The target is a UspA domain-containing protein from Kocuria, and the binder is a small designed protein.

Target sequence: MSDIPIETPTGDRIIVGVDGSDHSKEALREAARLAQALDAPLEAIACWQDPALYATSYGYIPELDPEAFQSDARRMLQETLQEVFGETRPARLTTRLLRGRAAELLVEESRSARMLVVGARGVGGVLGMILGSVSSALVSHAHCPVLVVRR

Starting binder sequence: SKREALREAAKEALEKLRSLIEDLEEEDQLKVKNADTVLSVVRQLLERIADEDDDVDVLISWPLPSPDGPDYLHIRISGDEISLEVR

Modelled complex:
């Protein structure tokens, strides 16, 4: 049993995607309210891309430090948590950094989540678009309920 | 009143959600995750609208089983309207 996960499609955690945008900060506030009301753990996930993905087709590859990209994502996540919660974080808050494209990774995480919360648009959203690429992917492909916060 | 109309729309949306779940076969009901969560979230959001200024603007997307893969139930809640659509 301990070595083979017993999968129900239902997990207990509420996941919130965080990219430092204003919409993701509002999503984080909503997710925290819901996690408290439902007495559920809250997991804040930030995604970062490995700079090695830029290594194709060049004869020269710049010295890119993947730890710097991961550290930037970690810093962004911690700064966002500080801005939204200050010194008083939800009791069952955890954080996670994932390597890869946020849309694909969050769809995969939805297989084991009770609910996923995201902002309608992220960093670099286009004025006039109703949903950004991550939220658009989730409303069409997630395996759990998704709350999109537009505020 | 606007709040009373919004409460009535919420009641209809919640009853429709319950009906959709109840119409599923027992095996498919096991595949519908977090039905109680969605119902609780909708109820909480509507109570906030009824008790506070109408700053809520959210979309809930919820996969429901269907023969060709999941259909998605979309619930839009904003300060002055609630709509429910299957896609």
């Amino acid at each position: 049993m301990s070595d083979i996960p017993i999968e129900t499609p239902t997990g207990d955690r509420i996941i919130v995607g965080v990219d430092g945008s204003d919409h993701s900060k509002e999503a984080l506030r909503e997710a925290a309210r819901l996690a408290q009301a439902l007495d559920a753990p809250l997991e804040a996930i930030a995604c970062w891309q490995d700079p090695a993905l830029y290594a194709t087709s060049y004869g020269y590859i710049p010295e890119l430090d993947p730890e710097a990209f991961q550290s930037d994502a970690r810093r962004m996540l911690q700064e966002t948590l500080q801005e939204v919660f200050g010194e008083t974080r939800p009791a069952r808050l955890t954080t996670r950094l994932l390597r890869g494209r946020a849309a694909e990774l969050l769809v995969e995480e939805s297989r084991s989540a009770r609910m996923l919360v995201v902002g309608a648009r992220g960093v670099g959203g286009v004025l006039g678009m109703i949903l950004g690429s991550v939220s658009s992917a989730l409303v069409s492909h997630a395996h759990c309920p998704v709350l999109v916060v537009r505020r | 009143s606007k709040r009373e109309a919004l409460r009535e729309a919420a009641k209809e949306a919640l009853e429709k959600l319950r009906s959709l779940i109840e119409d599923l076969e027992e095996e498919d009901q096991l595949k519908v995750k977090n039905a109680d969560t969605v119902l609780s979230v909708v109820r909480q959001l509507l109570e906030r609208i009824a008790d506070e200024d109408d700053d809520v603007d959210v979309l809930i997307s919820w996969p429901l089983p269907s023969p060709d893969g999941p259909d998605y139930l979309h619930i839009r809640i904003s300060g002055d309207e609630i709509s429910l659509e299957v896609r």

Every structure, contact and ranking described here is computed rather than measured, so whether any of these designs really binds remains unknown.

The first round pairs Val38Glu with Tyr72Leu in the binder. Predicted binding is far weaker, and the starting design stays as the reference. Val38, on the binder's second helix, rests against the target's Pro145; Glu38 finds no steady partner there, and neighbouring Asn34 loses its contacts with Arg114 and Pro145. On the second strand, the Tyr72 side chain hydrogen-bonds to the target backbone at Ser140 and Ala142 and lies against Ser140 and His141, whereas Leu72 only grazes Val139. A likely contributor is the placing of a charged group where an apolar one had met a proline, although both changes cost contacts.

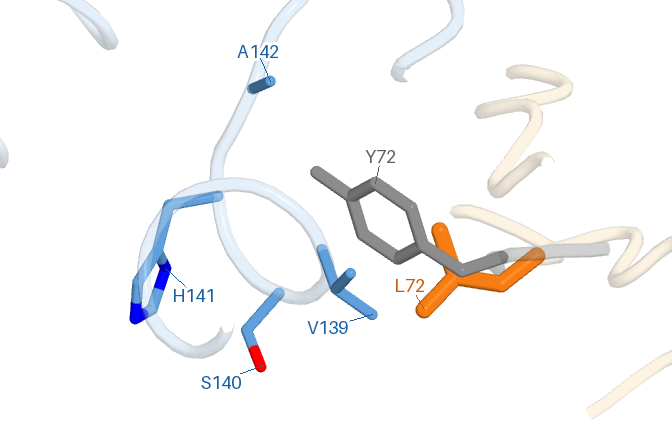
Close-up of Tyr72Leu, with the old side chain in gray, the new one in orange and the target's Val139, Ser140, His141 and Ala142 in blue. The close-ups each come from a single predicted structure, whose polar contacts are dashed; the text follows the consensus of the predictions, so the two can differ.

The next round keeps Tyr72Leu but joins it to Val38Phe. Predicted affinity is about level with the reference, which is retained. Phe38 still packs against the target's Pro145, while Leu72 again gives up the tyrosine's hydrogen bonds and most of its packing. Since the two rounds differ only at position 38, the comparison isolates that site: beside Leu72, phenylalanine is predicted to be far less harmful than glutamate. The inference is that this spot accepts apolar side chains of different sizes but not a negative charge.

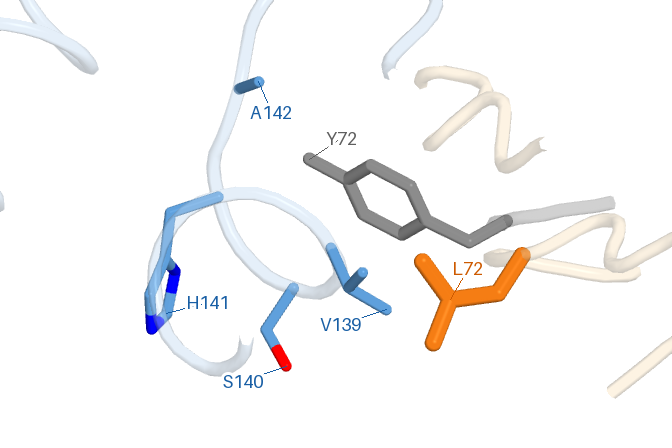
Close-up of Tyr72Leu beside the target's Val139, Ser140, His141 and Ala142.

Ser40Asn and Tyr72Asn come next. Together they are predicted to be harmless but no gain, and neither is carried forward. Ser40, on the second helix, has only slight contact with the target's Leu38; Asn40 reaches it more fully. Asn72 is shorter than tyrosine, yet its side chain still hydrogen-bonds to the target backbone, now at Val139 instead of Ser140 and Ala142. The retained polar contact may help to offset the lost aromatic surface, though the two substitutions are not separated.

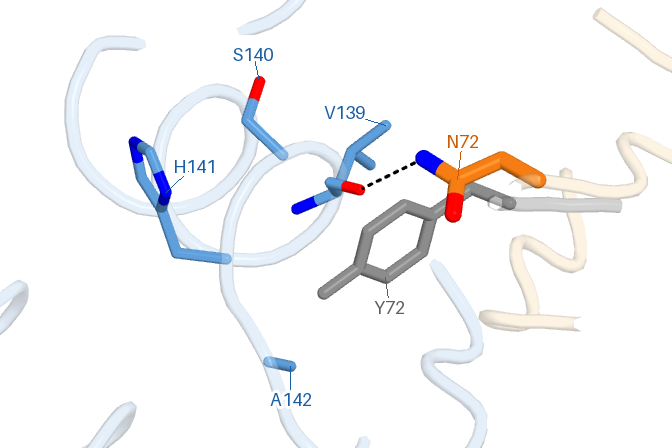
Close-up of Tyr72Asn beside the target's Val139, Ser140, His141 and Ala142.

The following round combines Val41Ala on the second helix with Ile60Leu on the first strand. This pair ranks higher, and both substitutions enter the reference. Val41 touches the target's Leu34 and Met115; the smaller Ala41 keeps only Met115. Ile60 packs on Leu147, and Leu60 adds Met115 to that contact. One reading is that the two side chains share the space around Met115 better when the helix residue is small and the strand residue is leucine. The round cannot say which substitution matters more.

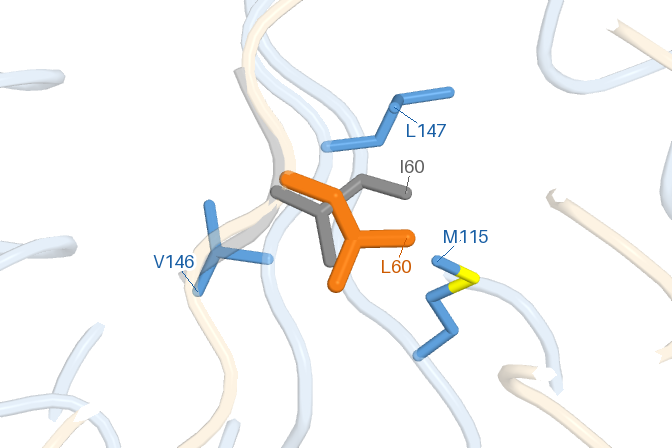
Close-up of Ile60Leu beside the target's Met115, Val146 and Leu147.

On this new reference, Asp57Asn is tried with His74Tyr. The modelled interface neither improves nor deteriorates appreciably, so both are set aside. Asp57, on the first strand, forms a salt bridge with the target's Arg150, and its backbone pairs with Arg150 and Arg151. Asn57 loses the charge attraction but keeps the backbone pairing. Tyr74, on the second strand, gains packing on Leu127 and Val139 and a side-chain hydrogen bond to the Val139 backbone. Those gains may compensate for the missing charge, but the pair does not prove it.

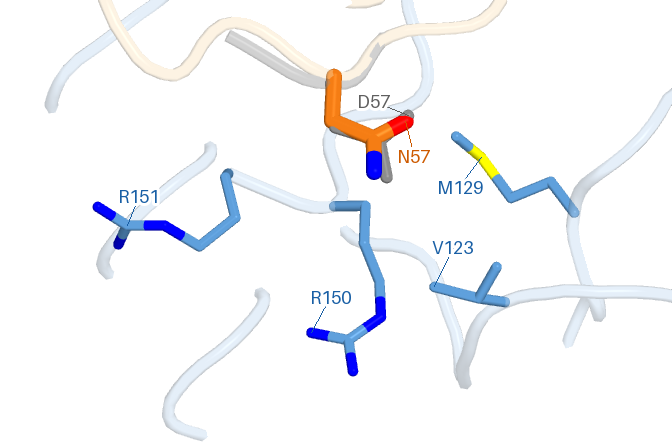
Close-up of Asp57Asn beside the target's Val123, Met129, Arg150 and Arg151.

Asp57Asn returns in the next round, now with Leu59Phe. Predicted affinity falls, and the reference is unchanged. Asn57 again lacks the salt bridge to Arg150, and this time its backbone no longer pairs with Arg151. Leu59 sits on the first strand with its backbone bonded to the target's Val148; Phe59 keeps that bond and adds packing on Val139 and Val148. The extra packing therefore does not explain the decline. Because Asp57Asn is tolerated beside Tyr74, suspicion leans towards Phe59, without settling the matter.

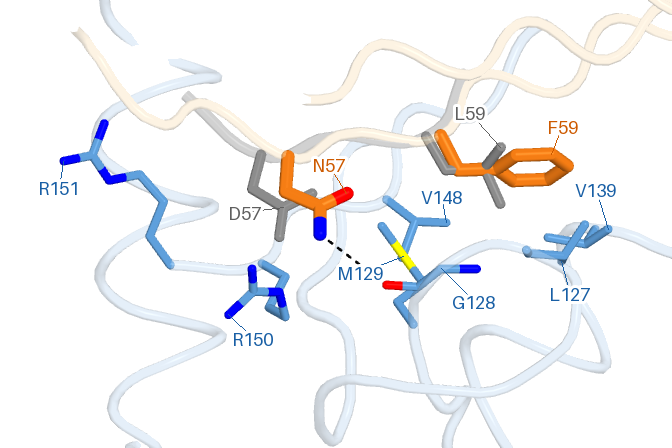
Close-up of Asp57Asn and Leu59Phe beside the target's Leu127, Gly128, Met129, Val139, Val148, Arg150 and Arg151.

Ser40Trp and Trp62Gly then move a large aromatic side chain off the first strand and place one on the second helix. The pair ranks lower than the reference and is dropped. Trp40 spreads over the target's Pro9, Leu34, Ala37 and Leu38, where Ser40 had hardly touched anything. In exchange, Gly62 gives up nearly all of the packing that Trp62 makes on Pro145. Losing that broad aromatic contact with a proline is a plausible cost, and the new surface around Trp40 does not make up for it in the prediction.

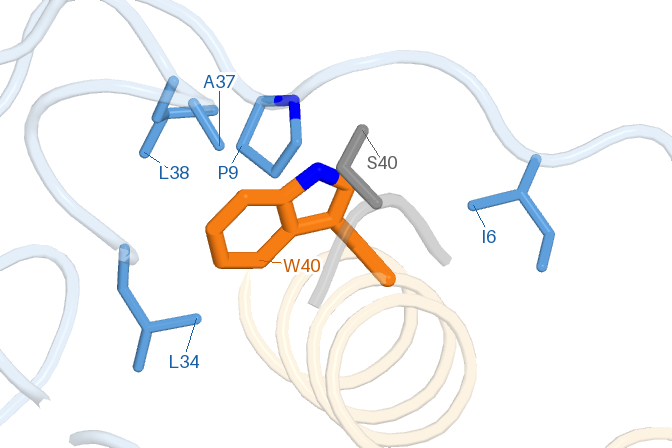
Close-up of Ser40Trp beside the target's Ile6, Pro9, Leu34, Ala37 and Leu38.

Two neighbours on the first strand change together in the next round, Leu59Ile and Leu60Ile. Predicted binding is weaker, and both leucines stay. The listed contacts are the same before and after: residue 59 pairs through its backbone with the target's Val148, and residue 60 packs on Met115 and Leu147. They therefore do not explain the drop. Leucine and isoleucine are equally apolar but branch at different points, so a subtle difference in fit is possible. Leu60Ile also undoes half of the earlier favourable pair, which is consistent with leucine being preferred there.

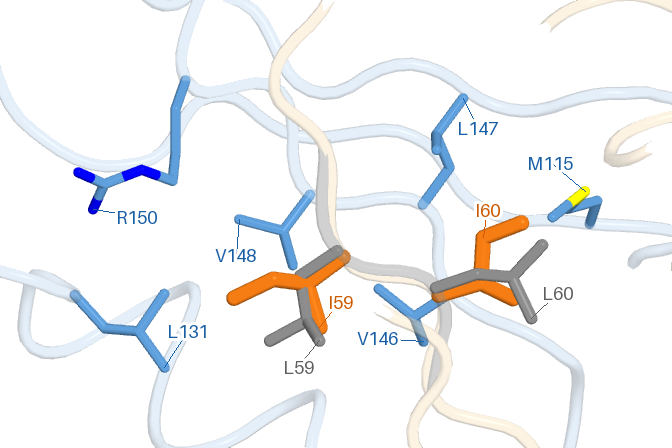
Close-up of Leu59Ile and Leu60Ile beside the target's Met115, Leu131, Val146, Leu147, Val148 and Arg150.

Ser61Val is now tested alongside Tyr72Leu. The combination is predicted to be harmful, and the reference keeps Ser61 and Tyr72. At position 61, on the first strand, valine preserves both the packing on the target's Val139 and the backbone pairing with Val146. At position 72, leucine once more loses the hydrogen bonds to the Ser140 and Ala142 backbone and the packing on Ser140. The contact losses point to Leu72, but that substitution was tolerated beside Phe38, so the cause stays open.

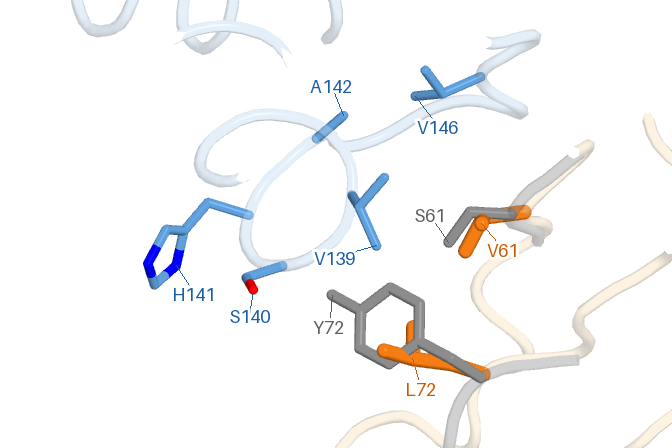
Close-up of Ser61Val and Tyr72Leu beside the target's Val139, Ser140, His141, Ala142 and Val146.

Ala41Met and Asp55Phe make up the next round. The modelled interface deteriorates badly, and neither is kept. Met41 reaches more of the target than Ala41 does, touching Leu34 and Leu147 as well as Met115. Asp55, in the loop before the first strand, forms a salt bridge with Arg151; Phe55 still packs on that arginine but cannot pair with its charge. The lost charge pairing is a reasonable partial explanation, and the added reach of Met41 evidently does not rescue the design.

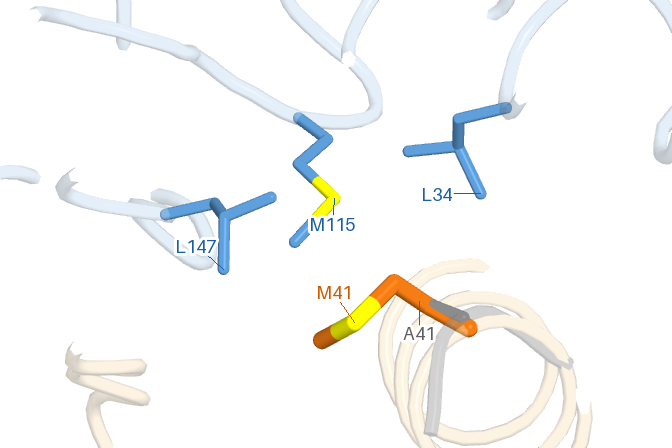
Close-up of Ala41Met beside the target's Leu34, Met115 and Leu147.

Ser19Ala, on the first helix, is paired with Gln44Pro on the second. Predicted affinity falls, leaving the reference as it was. Residue 19 has no steady contact with the target in either form. Gln44 lightly touches Glu30, Arg33, Leu34 and Ala37 on a target helix, and Pro44 loses even that. Proline is also poorly suited to the interior of a helix, so it may disturb the binder's own shape as well as remove a light contact.

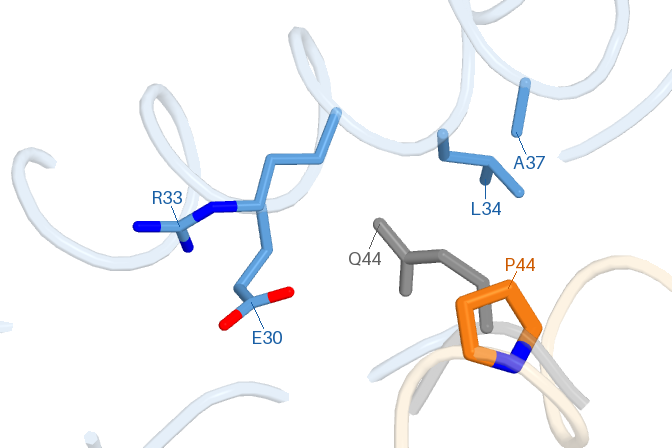
Close-up of Gln44Pro beside the target's Glu30, Arg33, Leu34 and Ala37.

Thr37Leu and Tyr72Thr follow. They leave the predicted ranking about where it was and are not adopted. Thr37, near the start of the second helix, hydrogen-bonds to the target's Arg114 and packs on Arg114 and Met115. Leu37 cannot make that hydrogen bond through its side chain, but it keeps the packing and adds Leu38. Thr72, too short to replace tyrosine, has no steady contact. Apolar packing at position 37 may offset some of the loss, and the result again shows that Tyr72 is not indispensable in every combination.

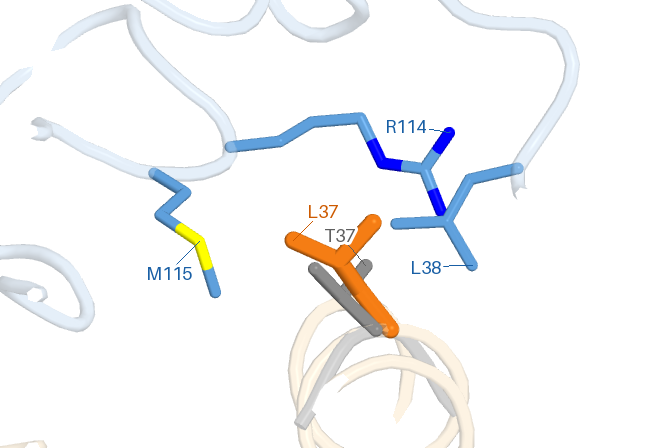
Close-up of Thr37Leu beside the target's Leu38, Arg114 and Met115.

The next pair is Gln44Glu with Tyr72Phe. It ranks below the reference and goes no further. Glu44 packs more firmly than glutamine on the target's Leu34 and Ala37, while Phe72 keeps the tyrosine's packing on Val139 and Ser140 but, without a hydroxyl, loses the hydrogen bonds to the backbone of Ser140 and Ala142. Setting a negative charge against apolar Leu34 and Ala37 may be unfavourable. Since residue 72 changes too, the blame cannot be assigned.

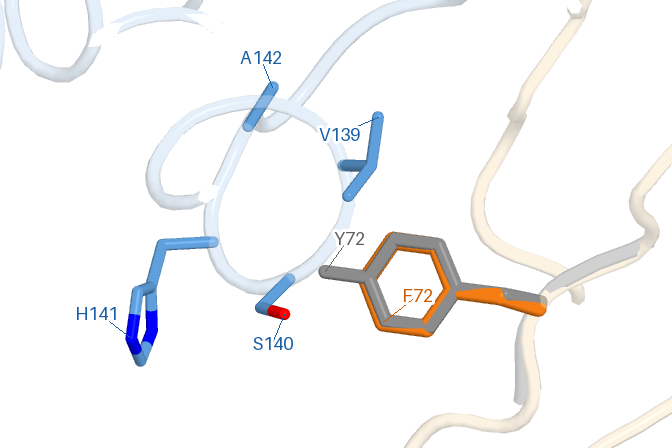
Close-up of Tyr72Phe beside the target's Val139, Ser140, His141 and Ala142.

Val56Leu and Ser61Val are introduced together. Predicted binding is stronger, and the reference now carries both, along with Ala41 and Leu60. Position 56 lies in the loop leading into the first strand, and neither valine nor leucine does more than brush the target, at Arg151 and, for leucine, Glu30. Val61 keeps the packing on Val139 and the backbone pairing with Val146 seen with serine. An apolar side chain plausibly suits Val139 better than serine's hydroxyl, but the contacts hardly change, and the share owed to Leu56 is unknown.

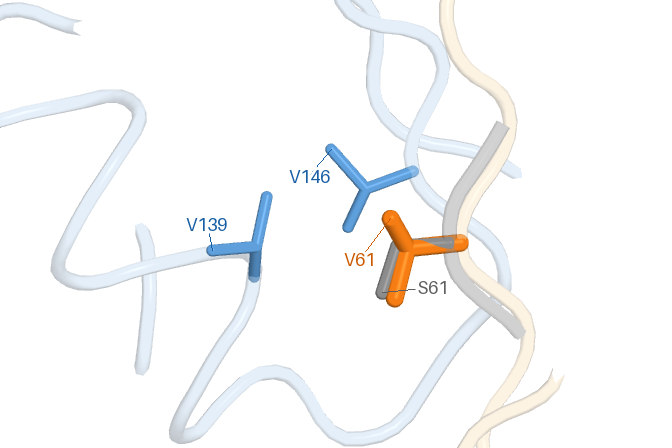
Close-up of Ser61Val beside the target's Val139 and Val146.

Thr37Glu is then combined with Leu45Val, both on the second helix. Predicted affinity falls sharply, and the reference stands. Glu37 exchanges threonine's hydrogen bond with the target's Arg114 for a salt bridge and also packs on Leu38, which on paper looks attractive. Val45 is shorter than leucine and loses a faint contact with Glu30, and Val58 on the first strand no longer packs on Val149. These contacts do not account for so large a drop; they show only that a new salt bridge does not guarantee a better prediction.

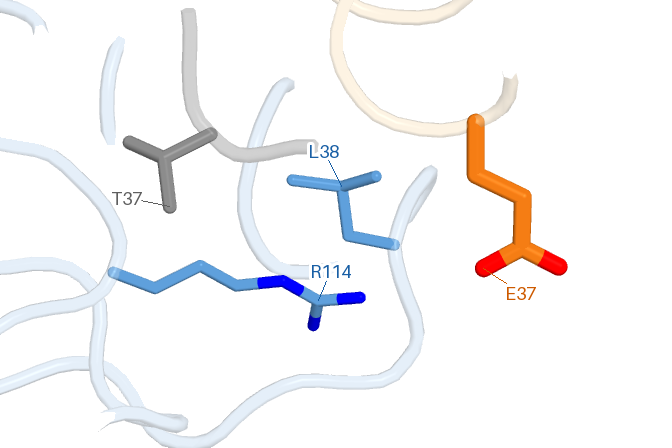
Close-up of Thr37Glu beside the target's Leu38 and Arg114, with the old binder laid onto the new pose.

Arg48His and Asp55Pro form the next round. Together they are predicted to be severely harmful, so Arg48 and Asp55 remain. Arg48, on the second helix, forms a salt bridge with the target's Glu30 while packing on Arg33, despite their like charges. His48 replaces this with hydrogen bonds to both residues. In the loop, the backbone of Asp55 hydrogen-bonds to Arg151; Pro55 loses that bond and scarcely meets the arginine. Histidine usually carries less positive charge than arginine, so weaker attraction to Glu30 is one possible factor.

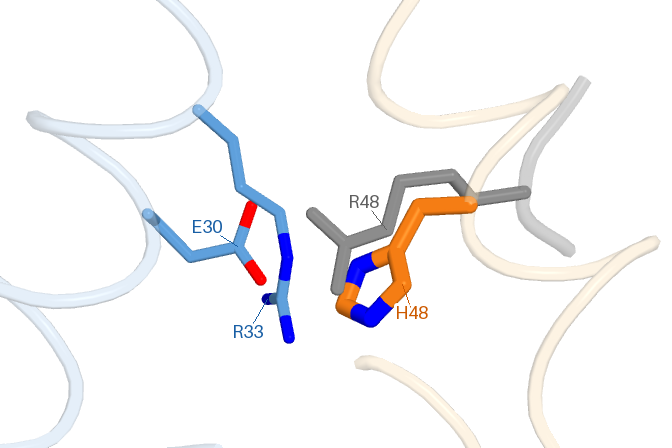
Close-up of Arg48His beside the target's Glu30 and Arg33.

Ser40Trp reappears, this time beside Ala41Pro. Predicted binding is far weaker, and neither substitution is retained. Trp40 packs on the target's Ala37 and Leu38, and Pro41 touches Leu34 as well as Met115, so local contact grows at both positions. Elsewhere, Asn34 loses its packing on Pro145. As with position 44, a proline inside the second helix probably strains the binder itself, a cost that a list of contacts with the target would not reveal.

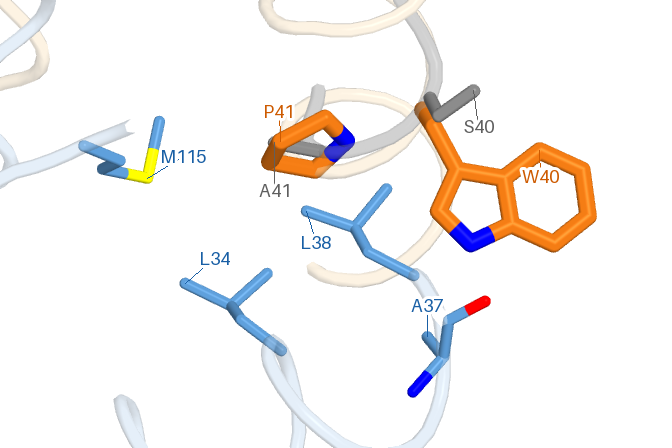
Close-up of Ala41Pro and Ser40Trp beside the target's Leu34, Ala37, Leu38 and Met115.

Leu56Met and Val61Thr revisit the two positions changed in the current reference. The pair ranks far lower, and Leu56 and Val61 are kept. Met56 packs on the target's Glu30, and nearby Asp54 gains a salt bridge with Arg151. Thr61 holds the same packing on Val139 and the same backbone pairing with Val146 as valine. Threonine is close to valine in size but brings a hydroxyl, which may be unwelcome against Val139. That fits the earlier gain with valine, yet the size of the fall is not explained by the contacts.

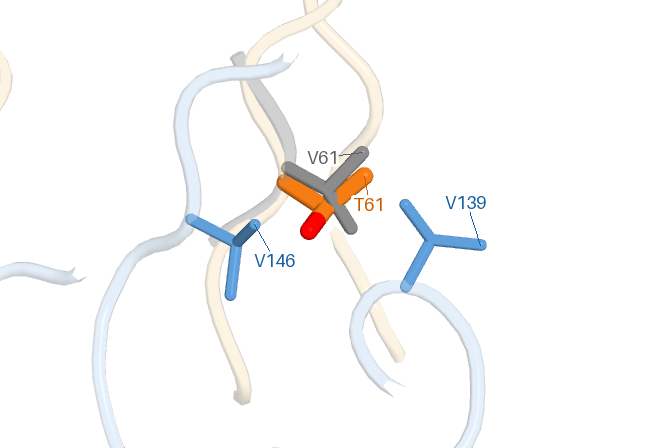
Close-up of Val61Thr beside the target's Val139 and Val146.

Lys33Trp and Pro63Leu are tried together on the same reference. The modelled interface deteriorates severely, and both are rejected. Lys33, in the loop before the second helix, merely brushes the target's His143, whereas Trp33 packs on Asp12 and Arg114. Pro63, at the far end of the first strand, packs on His143 and Cys144; Leu63 leaves them and rests on Ser140 instead. Losing the proline's contact with that target loop is a plausible contributor, but Trp33 may matter as well.

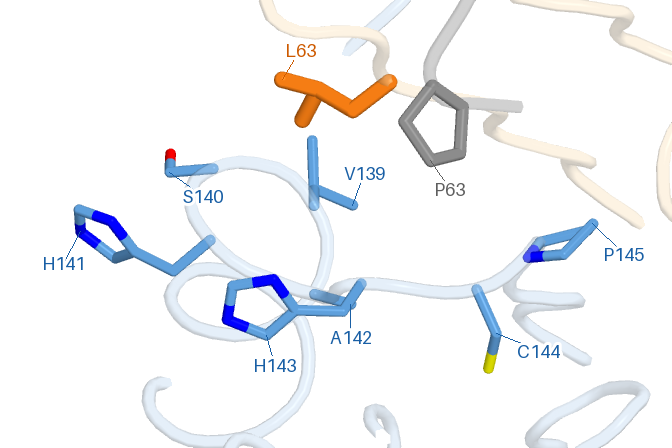
Close-up of Pro63Leu beside the target's Val139, Ser140, His141, Ala142, His143, Cys144 and Pro145.

The best design overall is therefore the reference carrying Val41Ala, Val56Leu, Ile60Leu and Ser61Val, which is predicted to bind far more strongly than the starting design.

Final binder sequence: SKREALREAAKEALEKLRSLIEDLEEEDQLKVKNADTVLSAVRQLLERIADEDDDLDVLLVWPLPSPDGPDYLHIRISGDEISLEVR

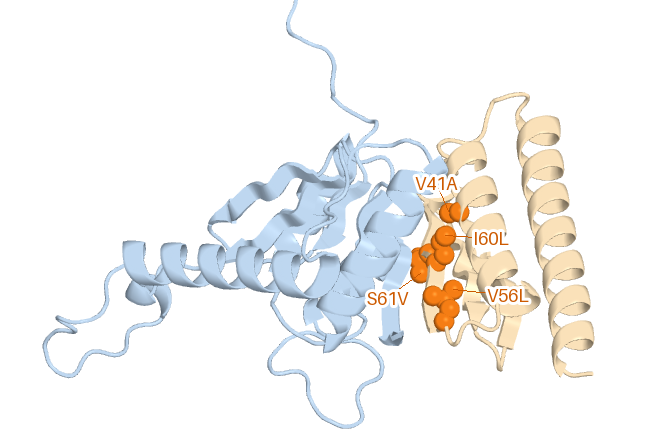
The whole final complex, with the target in pale blue, the binder in pale orange and the side chains that differ from the start as orange spheres.

What the predictions favor for this target is, first, a binder strand laid along the target's edge from Val146 to Arg150. Binder residues 57, 59 and 61 pair with it through their backbones, while their side chains tune the fit. Leucine is the best choice tried at 59 and 60, and valine at 61, facing Val139; threonine at 61 falls in a mixed round. Trp62 and Pro63 continue the contact over Pro145, His143 and Cys144, and both are best kept, since the rounds that replace them rank lower.

The second helix wants a different mix. Position 38 needs an apolar side chain against Pro145, the clearest lesson here, because glutamate and phenylalanine are compared beside the same partner. Position 41, near Met115, appears to favor small alanine: methionine and proline both appear in much weaker designs, though never alone. Gln44 is best left alone, and prolines within this helix are best avoided. Arg48 suits Glu30, and Thr37 suits Arg114; leucine at 37 is tolerated in one pairing, while glutamate appears in a far weaker one.

At the arginine-rich end of the strand, Asp55 is worth keeping near Arg151. Asp57 complements Arg150, but asparagine can be tolerated there. Tyr72 offers hydrogen bonds to the target backbone around Ser140, and although several replacements pass without loss, none brings a gain. Across the rounds, added bulk, new packing or even a new salt bridge often accompanies a lower ranking. The predictions reward side chains that match their surroundings in size and polarity more than those that simply touch more of the target.